User: The target is an alcohol dehydrogenase from Bacillales, possibly just one domain: MKMMNAIQIPGKGEKMRLVDIPVPQPGEGQVHLRVEACGVCNGDSIAISGFAPEYPRIPGHEVIGIVKELGAGSIQWKVGQRVGIGGHGGNNHVTGLTMDGGYAEYMVAFEDRRCCAANVCRRDHL

The starting design is a 66-residue minibinder: SRFLILFFRKGPLKEKELRKKLKIFEELSDLLESNGIKISEAKPKYDKKGDKYYFDASMVYESEDD

Structure prediction before any mutation:
């Protein structure tokens, strides 16, 4: 089982911890990203302060990553493509709040994100 | 080795926003250093422009190989 470093909030109101946890696998409509960079936003304080709907939670919603694997039914992106995650919405998930985000070496993301930055950042020349 | 790169957005910030970003940066820095993880970026710099502040820092996580 492949492991990764991640910065995780273990429970409501608990401090961030560095953890060694399994690399997530992409589900249907998801892609598996190797995180190159994750920006810190003031909005990350929502999860950090205990207001995510579920814990444990990995924060971070401003992500640049490389697509490493496609989940079933994923057709919009290709392996090796550099993509960005930004903003919220799409498929009723908020990266870093309702699902694990980019404070980690790897993450999964739905390819059907409505974030314009993600689609713009998919250029191979990045 | 496995890399996790965290960086902060730059920009003109109001004082309250700057304090929040600095607090998060300091918590991450303390967490990584207390776990023996080398941080290869400089400490944050900031200056005031009128009634707004800039926070310009980046943090690169570098882990030792097993």
């Amino acid at each position: 089982m492949k492991m990764m470093n991640a910065i995780q909030i273990p429970g409501k109101g608990e401090k961030m911890r560095l953890v060694d946890i399994p690399v997530p696998q992409p589900g249907e409509g998801q892609v598996h990203l190797r995180v190159e960079a994750c920006g810190v936003c003031n909005g990350d304080s929502i999860a950090i302060s205990g207001f995510a709907p579920e814990y444990p939670r990995i924060p971070g919603h401003e992500v640049i990553g490389i697509v490493k694997e496609l989940g079933a039914g994923s057709i919009q992106w290709k392996v090796g493509q550099r993509v960005g995650i930004g903003g919220h919405g799409g498929n009723n998930h908020v990266t870093g709040l309702t699902m694990d985000g980019g404070y980690a070496e790897y993450m999964v993301a739905f390819e059907d994100r409505r974030c314009c930055a993600a689609n713009v950042c998919r250029r191979d020349h990045l | 080795s496995r890399f996790l790169i965290l960086f902060f957005r730059k920009g003109p910030l109001k004082e309250k926003e700057l304090r929040k970003k600095l607090k998060i940066f300091e918590e991450l820095s303390d967490l990584l250093e207390s776990n023996g993880i080398k941080i290869s970026e400089a400490k944050p710099k900031y200056d005031k422009k009128g009634d707004k502040y800039y926070f310009d820092a980046s943090m690169v996580y570098e882990s030792e190989d097993d």

Where do they meet?

Advisor: The binder's first strand pairs with the target's backbone at Cys38 and Val40, and binder Arg9 forms a salt bridge with target Glu62. The binder's first helix runs from target Asn42 across a hydrophobic patch that includes Ile48, Ile7, Met16, Tyr103 and Leu18. All structures and binding effects here are computed estimates, untested by experiment.

User: What does Leu4Ile do in the binder's first strand?

Advisor: Predicted binding is essentially unchanged. Leu4 rests against target Tyr103 and Ala104, while isoleucine shifts to Ala104 and Glu105. Either hydrophobic shape seems to fit.

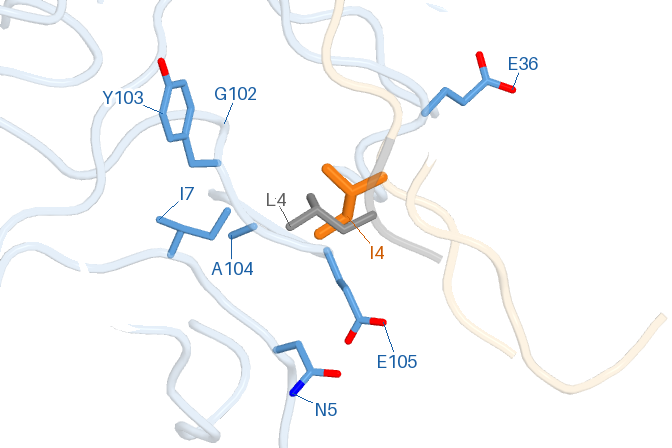
Leu4Ile near target Tyr103, Ala104 and Glu105, with the old side chain gray, the new one orange and target residues blue. Here and below, any dashes link polar atoms that lie close in one sampled model; only those that persist from model to model count as bonds in the text.

User: And Phe7Ile, further along that strand?

Advisor: The predicted effect is neutral. Isoleucine trades the ring's contacts with target Ala37 and Cys38 for Leu126, and binder Lys21 gains a hydrogen bond to target Val40's backbone. Position 7 keeps its backbone bonds to target Cys38 and Val40, which may matter more than its side chain.

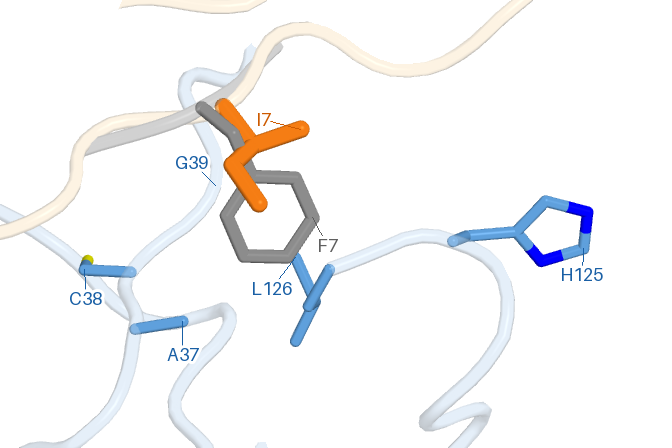
Phe7Ile beside target Ala37, Cys38 and Leu126.

User: What about Glu17His in the first helix?

Advisor: It leaves predicted binding about level. Glu17 only grazes target Asn42, and histidine settles against it more fully, to no evident benefit.

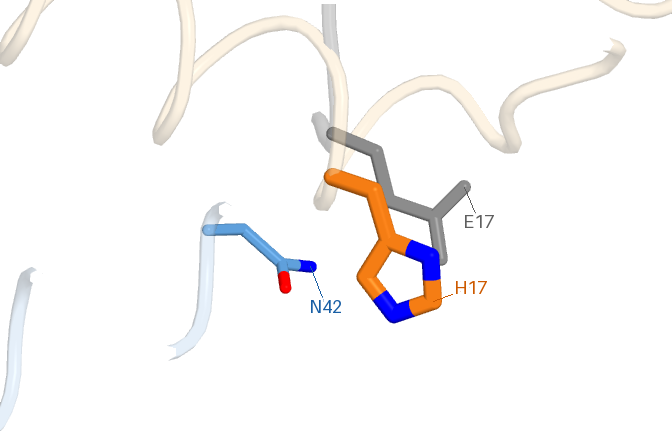
Glu17His beside target Asn42.

User: How does Arg2Glu/Tyr61Gln fare?

Advisor: This candidate is predicted to diminish binding, and it has no reliable pose. Binder Arg2 lies near target Glu105, which could repel a glutamate, while binder Tyr61 rests on target Asn5 and hydrogen-bonds to it. Either edit could be responsible.

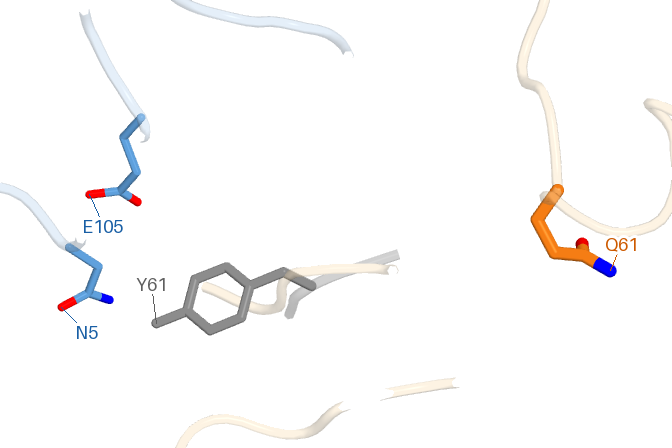
Tyr61Gln laid onto the earlier design's pose, with target Asn5 and Glu105.

User: What happens with Leu28Lys?

Advisor: The predicted effect is strongly negative. Binder Leu28 nestles among target Ile7, Met16 and Tyr103. The candidate cannot be placed with confidence, but burying a charge in that greasy patch would probably be costly.

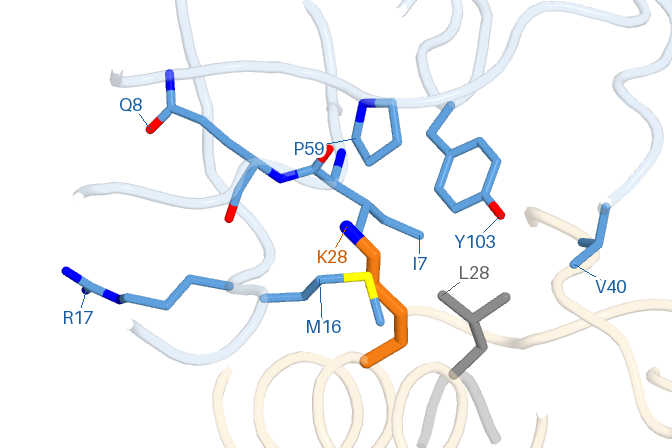
Leu28Lys laid onto the earlier design's pose, near target Ile7, Met16 and Tyr103.

User: And Leu28Ser?

Advisor: Serine is predicted to diminish binding, though less than lysine, and again the pose is uncertain. Small and polar, it would leave the same patch unfilled. Together these candidates suggest that the position needs hydrophobic bulk.

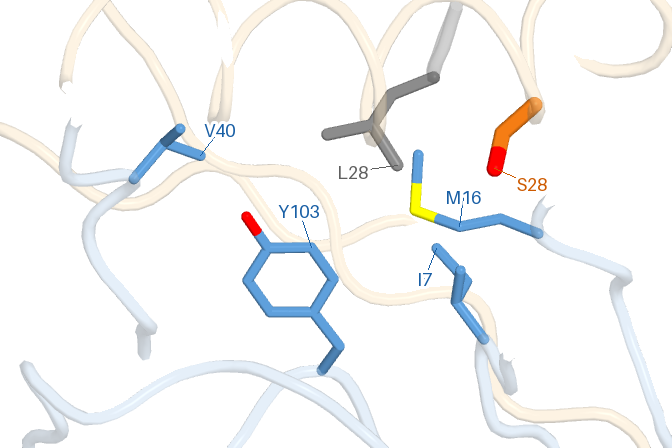
Leu28Ser laid onto the earlier design's pose, near target Ile7, Met16 and Tyr103.

User: What comes of Arg9Ile/Leu31Ser?

Advisor: The predicted effect is negative, with no dependable pose. Isoleucine cannot make Arg9's salt bridge to target Glu62, and serine lacks the bulk Leu31 lays across target Ile7, Met16, Arg17 and Leu18. Their shares of the loss cannot be separated.

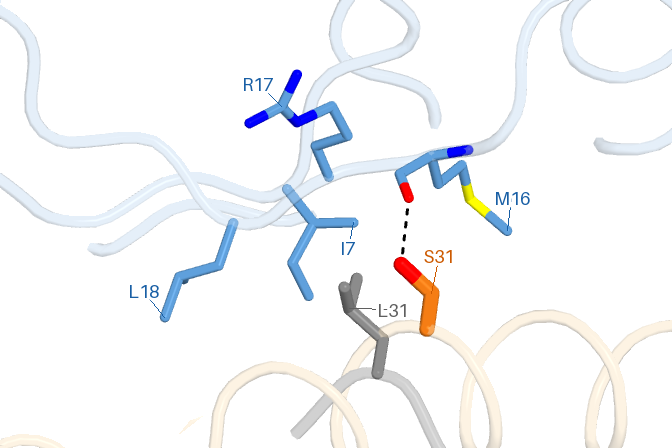
Leu31Ser beside target Ile7, Met16, Arg17 and Leu18.

User: How about Phe7Tyr?

Advisor: Predicted binding hardly moves. Tyrosine keeps the backbone pairing and the contact with target Ala37 but no longer leans on Cys38, and binder Lys21 again reaches target Val40's backbone. The starting design remains the running best.

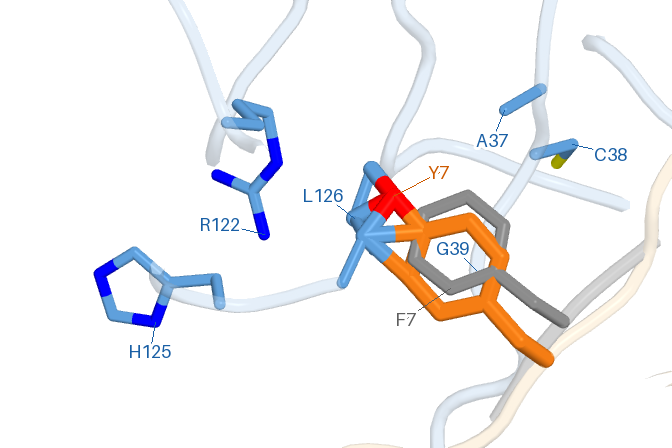
Phe7Tyr beside target Ala37, Cys38 and Leu126.

User: What does Phe3Lys do?

Advisor: It is predicted to boost binding greatly and becomes the running best. Phe3 only brushes target Val35 and Glu105, and lysine only brushes Glu105. Elsewhere, binder Leu4 gains contact with target Asn5 and Ala6, binder Glu17 gains a backbone hydrogen bond to target Asn42, and binder Tyr61 loses its bond to target Asn5. Replacing an underused ring with a positive charge near an acid may help the strand settle, although no salt bridge appears.

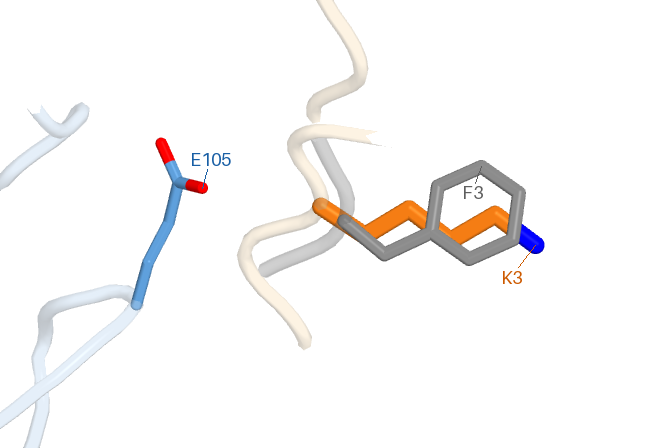
Phe3Lys near target Glu105.

User: With Lys3 in place, what about Phe7Ile/Lys21Arg?

Advisor: The predicted effect is positive, and both edits carry forward. Binder Ile7 keeps the backbone pairing and touches target Ala37, giving up the ring's packing against Cys38, Gly39 and Leu126. Arg21 keeps lysine's backbone bond to target Asn42 and adds another hydrogen bond to it, as suits a guanidinium group beside an amide. Phe7Ile was neutral earlier, which hints at Arg21, but no candidate tests that edit alone.

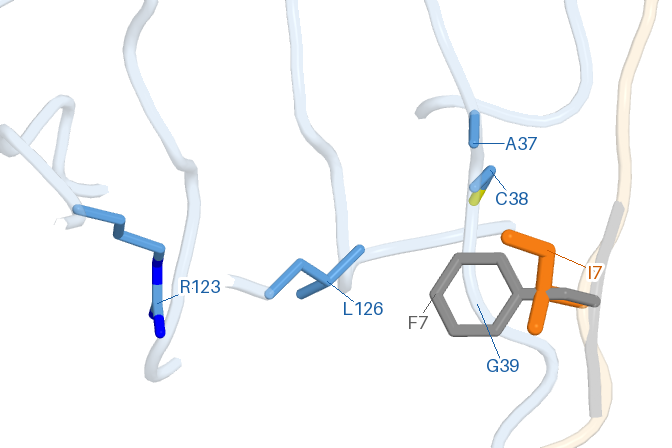
Phe7Ile beside target Ala37, Cys38, Gly39 and Leu126.

User: And Arg2Trp?

Advisor: Tryptophan is predicted to diminish binding sharply. In the running best, binder Arg2 lies against target Met4 and forms salt bridges with Asp20 and Glu105. The ring contacts target Asn5, Ala104 and Glu105 but cannot pair with acids, a likely reason for the drop. Binder Leu4 also slips off target Asn5 and Ala6, and binder Ile7 off target Ala37.

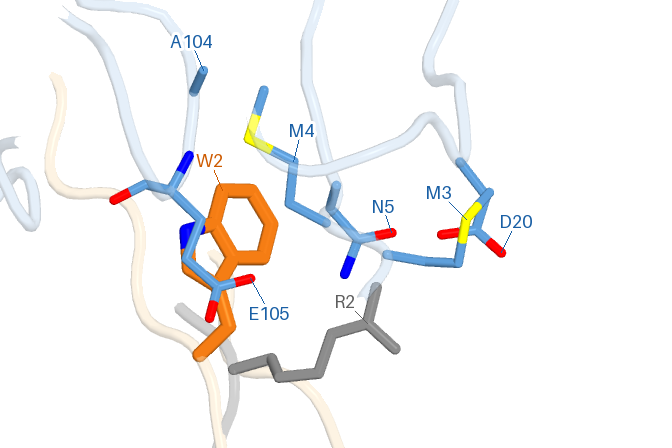
Arg2Trp among target Met4, Asn5, Asp20, Ala104 and Glu105.

User: What about Asp56Thr, in a binder loop?

Advisor: The predicted effect is strongly negative. Neither residue touches the target steadily, yet binder Arg2 loses target Met4, and binder Leu4 loses target Asn5 and Ala6. Aspartate may support the binder's own shape, but the contacts do not establish a cause.

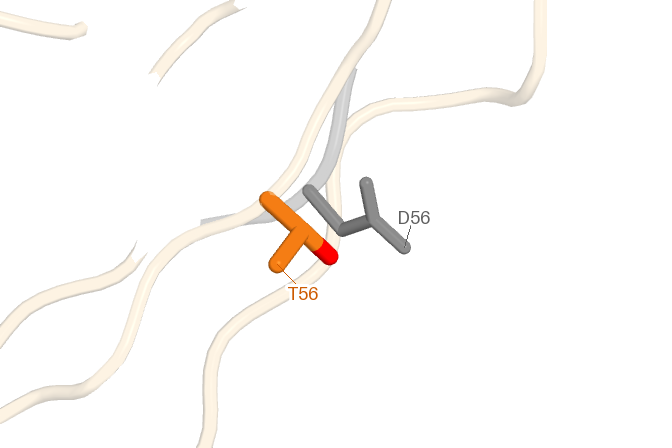
Asp56Thr, with no target residue close enough to draw.

User: How does Arg2Trp/Gly11Glu do?

Advisor: The pair is predicted to diminish binding. Binder Trp2 lies on target Ala104 and Glu105 without arginine's salt bridges, while loop position 11 makes no lasting target contact before or after. Binder Leu4 again loses target Asn5 and Ala6, and binder Ser63 loses a hydrogen bond to that asparagine. Tryptophan is the likely cause, given its effect alone.

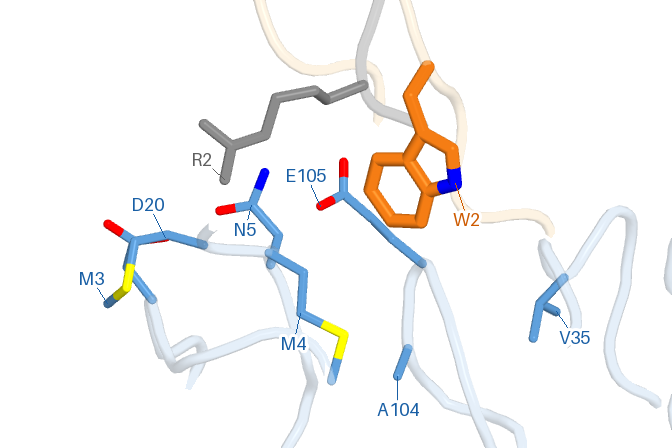
Arg2Trp near target Asp20, Ala104 and Glu105.

User: And Gly11Glu by itself?

Advisor: It is predicted to boost binding and joins the running best. The contacts do not explain this: glutamate, like glycine, makes no steady contact, and binder Ile7 even loses target Ala37. A less flexible loop is one possibility.

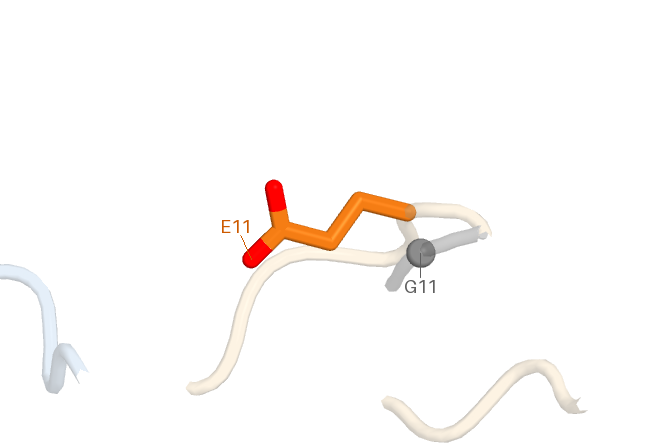
Gly11Glu, with no target residue close enough to draw.

User: What does Arg2Lys do?

Advisor: The predicted effect is negligible, so arginine stays. Lysine gives up target Met4 and Asp20 but keeps the salt bridge to Glu105 and adds a hydrogen bond to Met3's backbone. Positive charge appears to be what counts here.

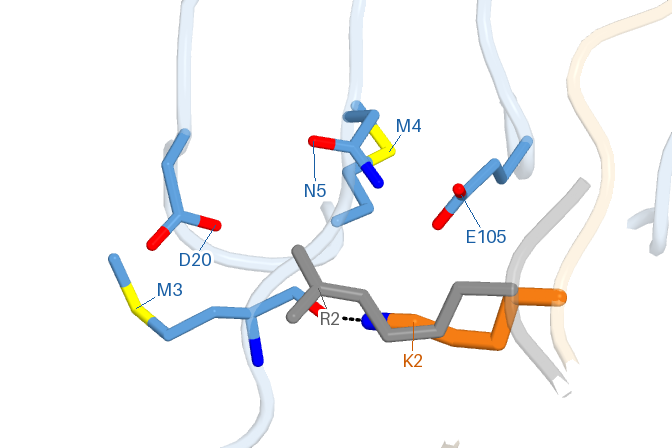
Arg2Lys among target Met3, Met4, Asp20 and Glu105.

User: What about Arg2Trp/Asp66Asn?

Advisor: This candidate is predicted to diminish binding substantially. Binder Trp2 touches only target Glu105, with the salt bridges gone. Binder Leu4 loses target Asn5 and Ala6, and binder Ser63 loses its bond to that asparagine. Position 66, the binder's C-terminus, has no stable target contact either way, so the pattern points to tryptophan.

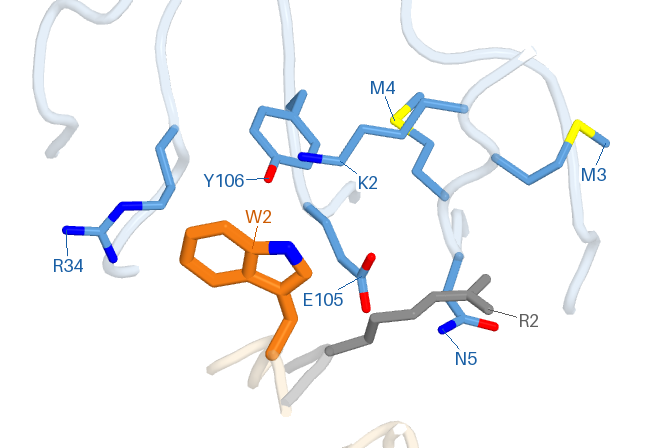
Arg2Trp near target Met4, Asn5 and Glu105.

User: And Asp66Asn alone?

Advisor: Predicted binding stays about the same, and the edit is not kept. Neither residue engages the target consistently, which supports attributing the pair's loss to Arg2Trp.

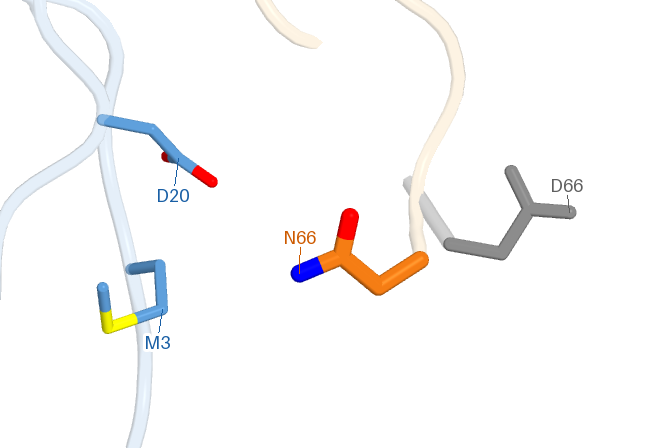
Asp66Asn with target Met3 and Asp20.

User: Which design is best overall?

Advisor: Phe3Lys/Phe7Ile/Gly11Glu/Lys21Arg has a confidently modelled interface and is predicted to bind far better than the starting design. Its sequence is: SRKLILIFRKEPLKEKELRKRLKIFEELSDLLESNGIKISEAKPKYDKKGDKYYFDASMVYESEDD

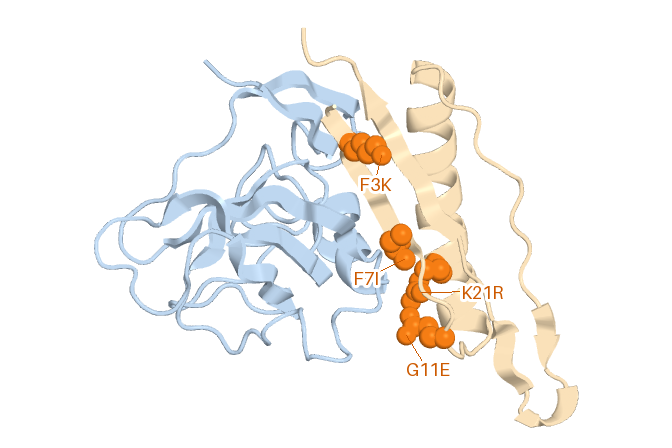
The final complex, with the target pale blue, the binder pale orange and side chains that differ from the start as orange spheres.

User: So what does this target want from a binder?

Advisor: The predictions favor a strand that pairs with target Cys38 and Val40 through binder positions 5 and 7, with phenylalanine, tyrosine or isoleucine tolerated at 7 and leucine or isoleucine at 4. They favor arginine or lysine at binder position 2, facing target Glu105, and lysine over phenylalanine at 3.

On the binder's helix, they favor hydrophobic bulk at Leu28, against target Ile7, Met16 and Tyr103, with Ile24 and Leu31 extending that surface. Binder Arg21 at target Asn42, Arg9 at target Glu62 and Tyr61 at target Asn5 also look useful, though these positions and Leu31 are only tested in paired edits. Away from the interface, the predictions prefer binder Glu11 and Asp56, for unclear reasons.

They argue against tryptophan, and possibly an acid, at binder position 2, against threonine at 56, and against a charged or small polar side chain at 28.